Engineer: The target is a bacterial anti-sigma factor antagonist: MEVKSFVEEKTLIVAPSGKLDTFNAPKFGLELARLLEDKPESCLLDLSGVSFLSSSGLQVLLAGAKTSKKEGIQYRVFGMEEMVKDVFFLSGFDNFIESFETKQEALA

The starting minibinder is: SKIKEALKKIVKKIAEIIKKIIVKLLKENGLEDEADELATAVDNNLNFFLNYFKDLDDDDVSDDEFLKLSISTVRVFIIDLLEAIELVEEKKAQ

Modelled complex:
């Protein structure tokens, strides 16, 4: 699993690729926590490269939301493919994390 | 609040029940590593839920937001159970 990240106009963009499963999610969680320590104004997770979302992956997403809420960081996700989207909404995490279809919508 | 404490107890009990079902189902089908992995996932999501208030000061979380998190945590346990069921079905198809 690879994680690409960069800052664009005070927005942190984080783009994991592969499966957010029991093996990969903790590593992604540590990287996301490290990136959020820089306290960007906004953090967008590009989930378009994510092919599988486990409960461990869901936990990492929610942990990022919790940290972002504590630090006053805007935290949004976008680009989920259908299977990942189904898991995300089945969890009810849409009540805690703003989700969008596209990067453009998430930036608005 | 009394409602938050009641919800903590309920979510904790549901976690134990679902974890036991997952472990029994997977071990009976020779999927012991998967049983350990999913049991750990349930424990980790339960612990995240139980510690949510300590990090955000319990007084700042409304009863409504707490209820939504409780429900979502239970849904996450169900997602783990569905994964366990799918793993057994995949093994039987081999």
């Amino acid at each position: 699993m690879e994680v690409k990240s960069f800052v664009e106009e005070k927005t942190l963009i984080v783009a994991p690729s592969g499966k957010l499963d029991t093996f990969n999610a903790p590593k992604f969680g540590l990287e996301l926590a490290r990136l959020l320590e820089d306290k960007p104004e906004s953090c967008l997770l590009d989930l378009s490269g994510v092919s599988f979302l486990s409960s461990s992956g869901l936990q990492v997403l929610l942990a990022g939301a919790k940290t972002s809420k504590k630090e006053g960081i805007q935290y949004r996700v976008f680009g989920m493919e259908e299977m990942v989207k189904d898991v995300f909404f089945l969890s009810g995490f849409d009540n805690f994390i703003e989700s969008f279809e596209t990067k453009q919508e998430a930036l608005a | 609040s009394k409602i938050k404490e009641a919800l903590k107890k309920i979510v904790k009990k549901i976690a134990e029940i679902i974890k036991k079902i997952i472990v029994k189902l997977l071990k009976e089908n020779g999927l012991e590593d998967e049983a350990d992995e999913l049991a750990t996932a349930v424990d980790n999501n339960l612990n995240f839920f139980l510690n949510y208030f300590k990090d955000l000061d319990d007084d700042d979380v409304s009863d409504d937001e707490f209820l939504k998190l409780s429900i979502s945590t239970v849904r996450v346990f169900i997602i783990d159970l569905l994964e366990a069921i799918e793993l057994v079905e995949e093994k039987k198809a081999q």

Where do they meet?

Analyst: Binder helix 2 and the following loop lie along the target helix carrying Gln59, Leu62, Ala63 and Lys66. Binder helix 3 covers target Ser55, Leu90, Ser91, Phe93 and Phe96. All structures and binding outcomes here are predicted rather than measured.

Engineer: Call the best design so far the reference. Does a candidate with binder edits F48I and Y52S retain less predicted affinity?

Analyst: Yes, far less. In helix 2, Phe48 rests against target Gln59, Leu62, Ala63 and Lys66, and Tyr52 also meets Lys66. The candidate has no reliable pose, perhaps because the smaller side chains cannot cover that surface.

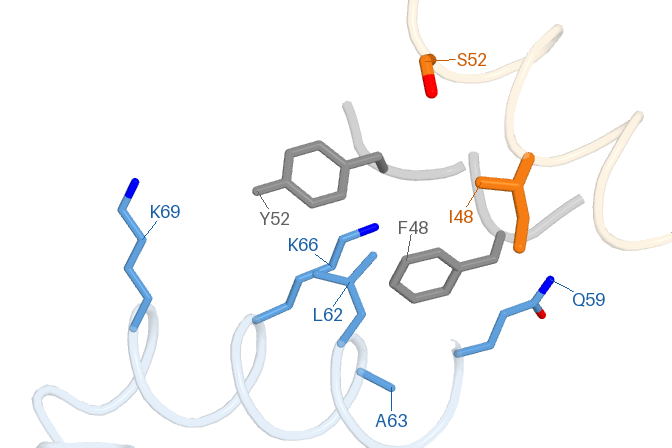
F48I and Y52S near target Gln59, Leu62, Ala63 and Lys66, with old side chains gray, new ones orange and target residues blue. The close-ups each come from a single predicted structure, whose polar contacts are dashed; only those that persist from model to model count as bonds in the text.

Engineer: Does F48T alone improve predicted affinity?

Analyst: No, it drops sharply. Threonine hydrogen-bonds to target Gln59 and still touches Leu62, but misses Ala63 and Lys66. Binder Asp55 and Leu56 also stop packing against that lysine. A polar bond seems a poor substitute for a broad ring.

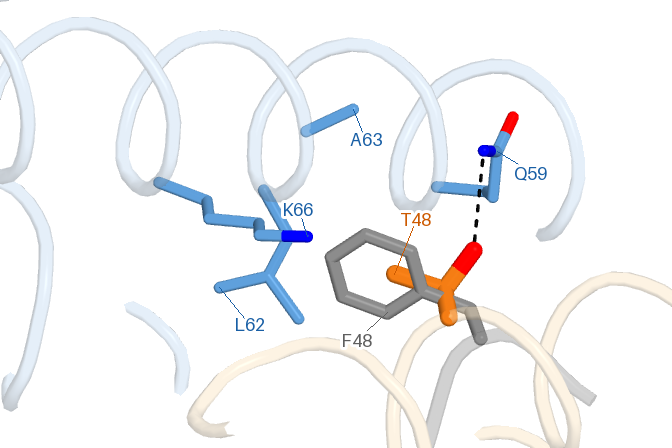
F48T beside target Gln59, Leu62, Ala63 and Lys66.

Engineer: Is E65T predicted to bind more poorly than the reference?

Analyst: No, comparably. This helix 3 position gives up a salt bridge to target Lys69 and only grazes Phe96, so the bridge appears dispensable.

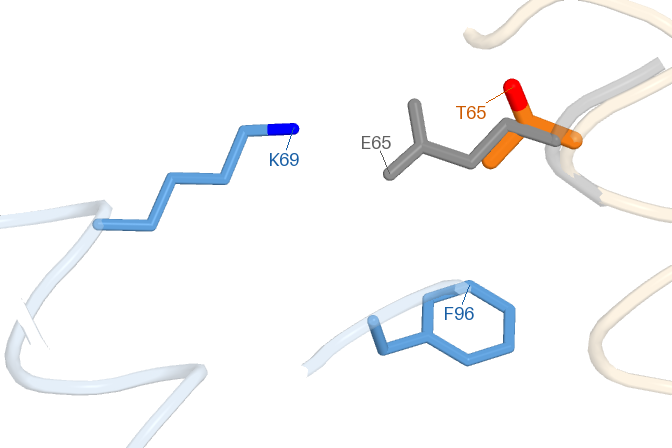
E65T with target Lys69 and Phe96.

Engineer: Do D55E and D80E weaken or strengthen the modelled grip?

Analyst: They weaken it. In the binder loop, Glu55 keeps the salt bridge to target Lys66. In helix 3, Glu80 touches target Ser55 but loses aspartate's hydrogen bond. The extra length may spoil that geometry, though other contacts shift and neither edit is isolated.

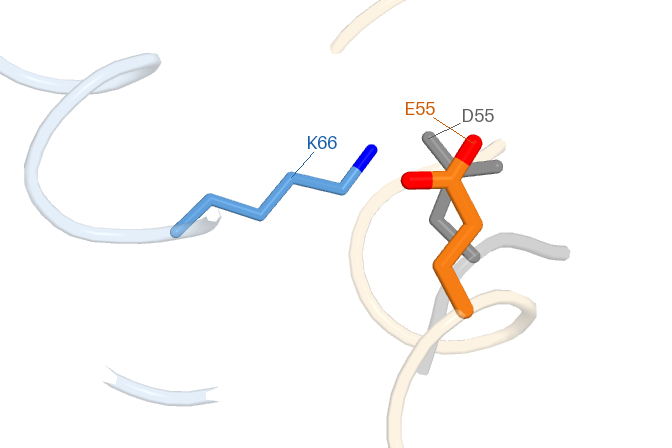
D55E beside target Lys66.

Engineer: Does the S72G candidate retain less computed affinity?

Analyst: Yes, much less. Ser72 in helix 3 hydrogen-bonds to the backbone of target Ser91 and Gly92 and sits against Phe93. Glycine has no hydroxyl and hardly reaches them. Losing those bonds probably matters, and glycine may also loosen the helix.

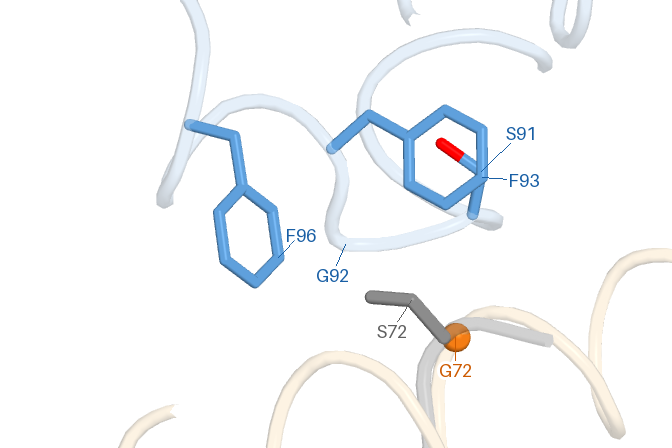
S72G near target Ser91, Gly92 and Phe93.

Engineer: Do E37D and L56M improve predicted affinity?

Analyst: No, it holds steady. Position 37 in helix 2 loses target Phe23. In the loop, Leu56 lies against target Lys66 and Lys70, whereas methionine only brushes Lys66. Those contacts may be minor, or offset by a new hydrogen bond from binder Asn45 to target Ser55.

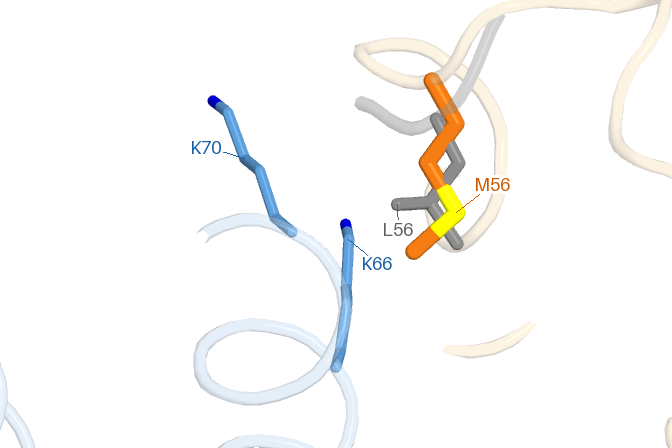
L56M with target Lys66 and Lys70.

Engineer: Is E37D with D55M expected to bind more poorly?

Analyst: Yes, far more poorly, and no dependable pose emerges. Methionine cannot replace the salt bridge from Asp55 to target Lys66. Since E37D is tolerated in the previous candidate, suspicion falls on D55M, though it is not tested alone.

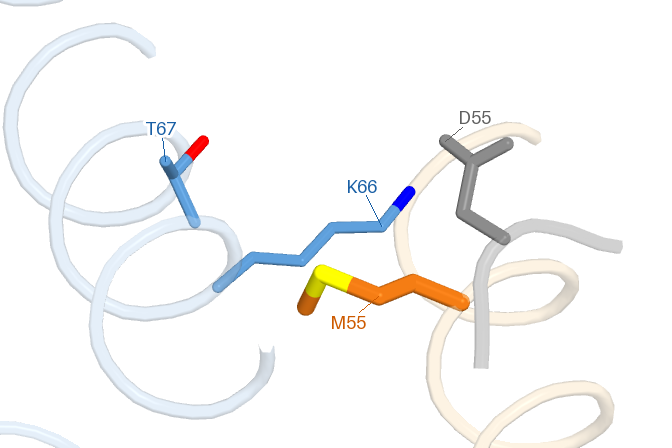
D55M laid onto the reference pose, near target Lys66 and Thr67.

Engineer: Do N45F and L56F weaken or strengthen the predicted grip?

Analyst: They strengthen it, and this becomes the reference. Asn45 in helix 2 only skims target Ser55 and Gln59, while phenylalanine packs against Gln59 and Phe93. Phe56 keeps leucine's contacts with target Lys66 and Lys70. Burying more nonpolar surface plausibly outweighs a lost hydrogen bond between binder Asn44 and target Gln59, but the credit belongs to the pair.

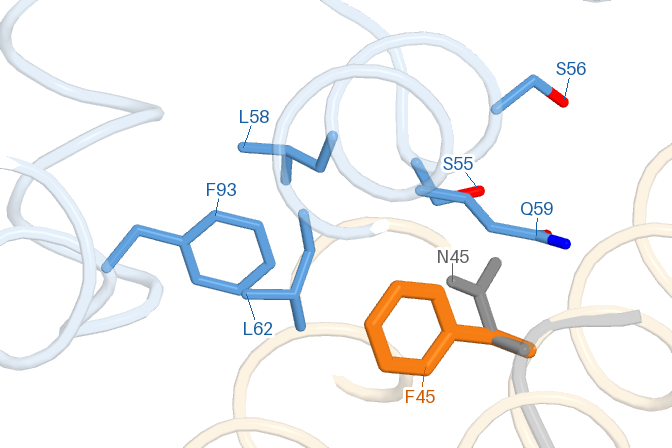
N45F among target Ser55, Leu58, Gln59 and Phe93.

Engineer: Does adding E83Y leave less predicted affinity?

Analyst: No, more, and it is carried forward. Glu83 in helix 3 scarcely meets target Phe52 and Ser54. Tyrosine settles against Phe52, suggesting that this target loop suits an aromatic partner better than a carboxylate.

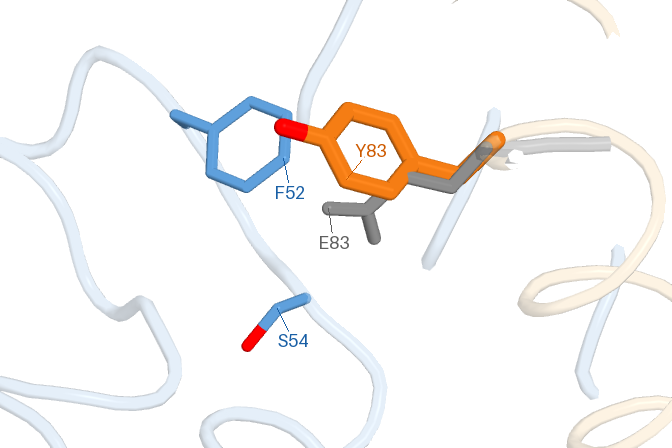
E83Y beside target Phe52 and Ser54.

Engineer: Do E16K and D60E improve computed affinity?

Analyst: No, it stays level, and the reference stands. Position 16 in helix 1 and position 60 in the loop make no lasting target contact before or after.

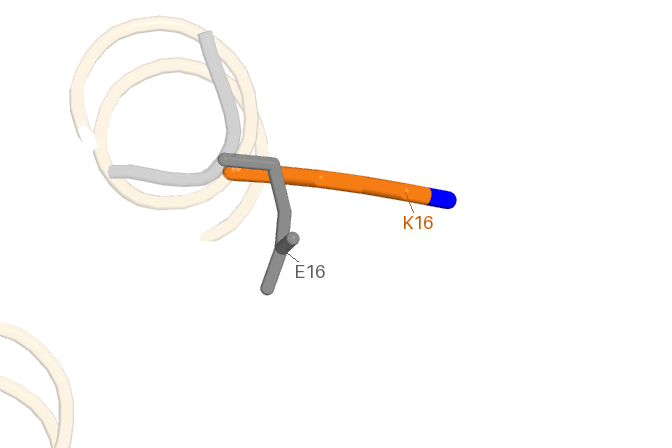
E16K, with no target residue close enough to draw.

Engineer: Is the candidate with F45I and L69S predicted to bind more poorly?

Analyst: Yes, by a wide margin. Ile45 keeps target Gln59 but loses Phe93. Ser69 in helix 3 still touches target Phe96, with less nonpolar surface than leucine offers. Either edit could undermine packing around these target rings.

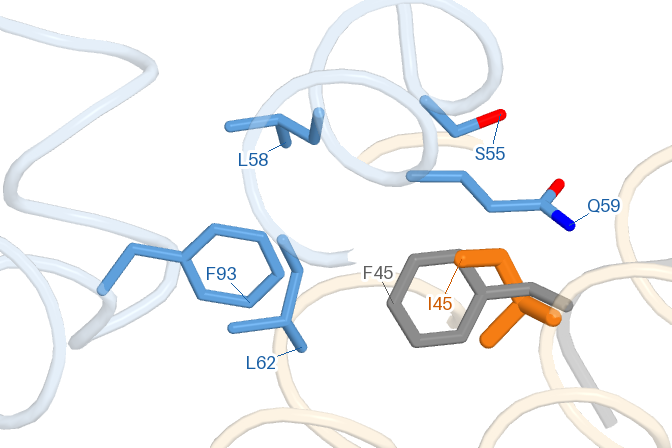
F45I near target Leu58, Gln59 and Phe93.

Engineer: Does A39G weaken or strengthen the modelled grip?

Analyst: Neither, it is essentially unchanged, so alanine stays. Neither residue at this helix 2 position steadily engages the target.

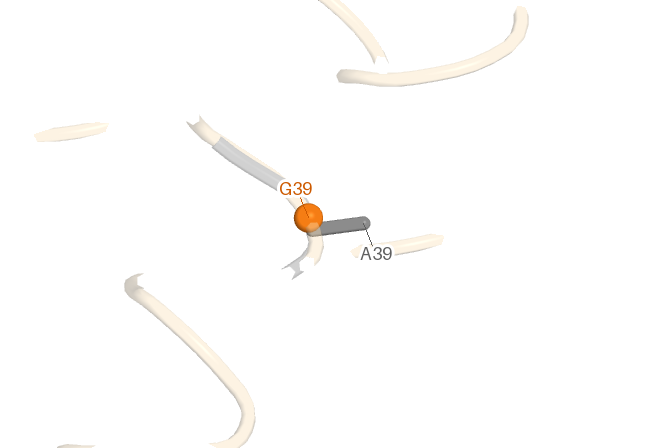
A39G, with no target residue within drawing range.

Engineer: Does the candidate with N44M and R75D retain less predicted affinity?

Analyst: Yes, less. Position 44 in helix 2 only grazes target Gln59 either way. Arg75 in helix 3 now spans target Leu90 and Ser91, while aspartate reaches only Ser91. Shorter reach or reversed charge may hurt, but N44M could contribute.

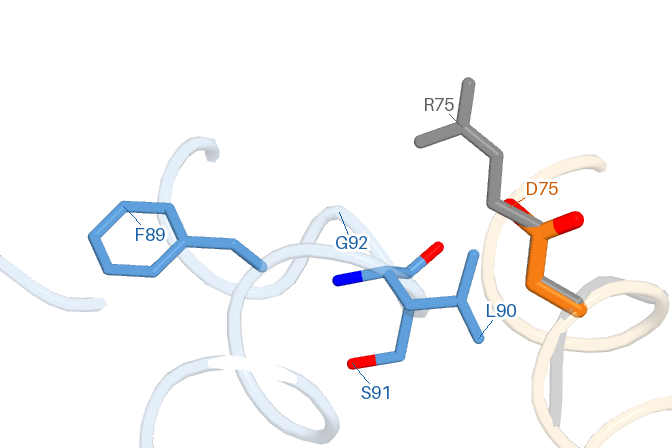
R75D near target Leu90 and Ser91.

Engineer: Do F48D and Y52M improve expected affinity?

Analyst: No, it falls steeply. Asp48 hydrogen-bonds to target Gln59 but loses the ring's contacts with Leu62 and Ala63. Met52 keeps packing against target Leu62 and Lys66 but loses a backbone hydrogen bond to Lys66. The edits are confounded, yet the result agrees with F48T.

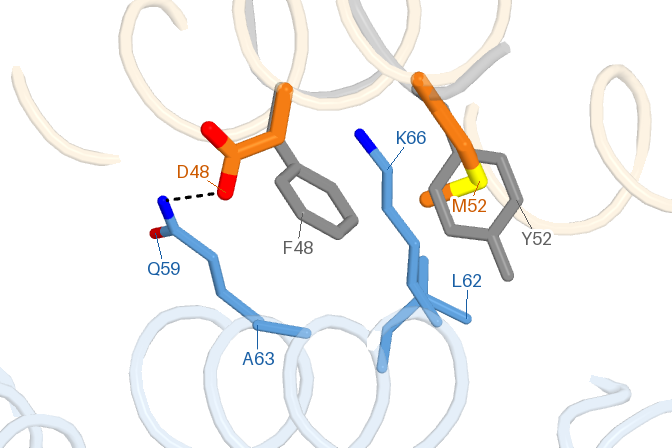
F48D and Y52M with target Gln59, Leu62, Ala63 and Lys66.

Engineer: Is F53D with K68L predicted to bind more poorly?

Analyst: No, more strongly, and both edits are kept. Position 53 in helix 2 has no stable target contact either way. In helix 3, Leu68 meets target Phe96 as lysine does, and may suit the ring better for being uncharged. Elsewhere, binder Phe45 gains target Leu58, binder Phe48 regains target Lys66, and binder Asp60 makes a backbone hydrogen bond to target Lys69, while binder Tyr52 loses target Leu62. The contacts do not settle which edit helps.

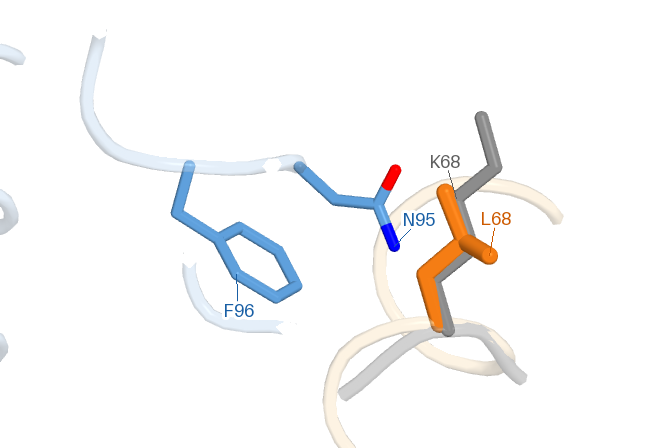
K68L beside target Asn95 and Phe96.

Engineer: Do L68F and R75M weaken or strengthen the computed grip?

Analyst: They weaken it. Phe68 still meets target Phe96, and Met75 touches target Leu90 as well as Ser91, arginine's only partner in this reference. Binder Ile79, however, loses target Val87. Helix 3 may sit less well, but the contacts give no clear explanation.

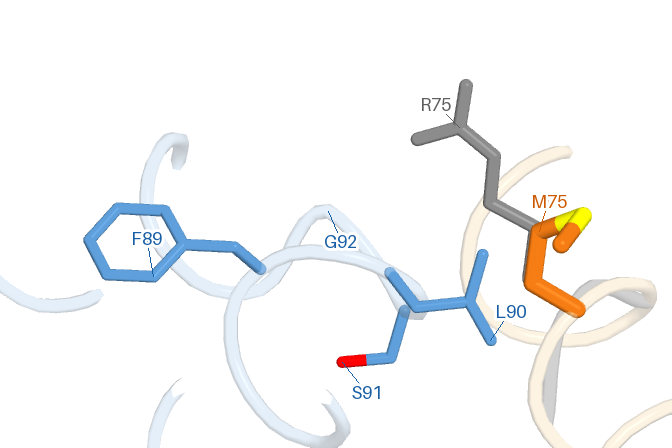
R75M near target Leu90 and Ser91.

Engineer: Which design is best overall?

Analyst: The one carrying N45F, F53D, L56F, K68L and E83Y, predicted to bind far better than the start, with a confidently modelled interface: SKIKEALKKIVKKIAEIIKKIIVKLLKENGLEDEADELATAVDNFLNFFLNYDKDFDDDDVSDDEFLLLSISTVRVFIIDLLYAIELVEEKKAQ

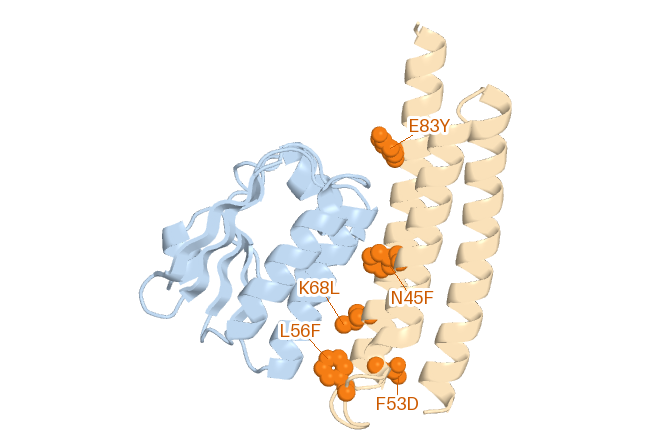
The final complex, with the target pale blue, the binder pale orange and side chains that differ from the start as orange spheres.

Engineer: What does this target want from a binder?

Analyst: The predictions favor broad aromatic contacts: binder Phe48 across target Gln59, Leu62 and Ala63, and binder Tyr83 against target Phe52. They also favor a small hydrogen-bond donor, binder Ser72, at the target backbone around Ser91. Single edits support all three.

Paired edits suggest binder Phe45 against target Phe93, binder Phe56 along the target lysines, and leucines at binder 68 and 69 against target Phe96. They also point to an acid at binder 55 for target Lys66, a short Asp80 for target Ser55, and keeping binder Arg75.

The predictions disfavor small or polar replacements for binder Phe48 and glycine at 72. With less certainty, they warn against shrinking Phe45 or Leu69 and removing the charge at 55.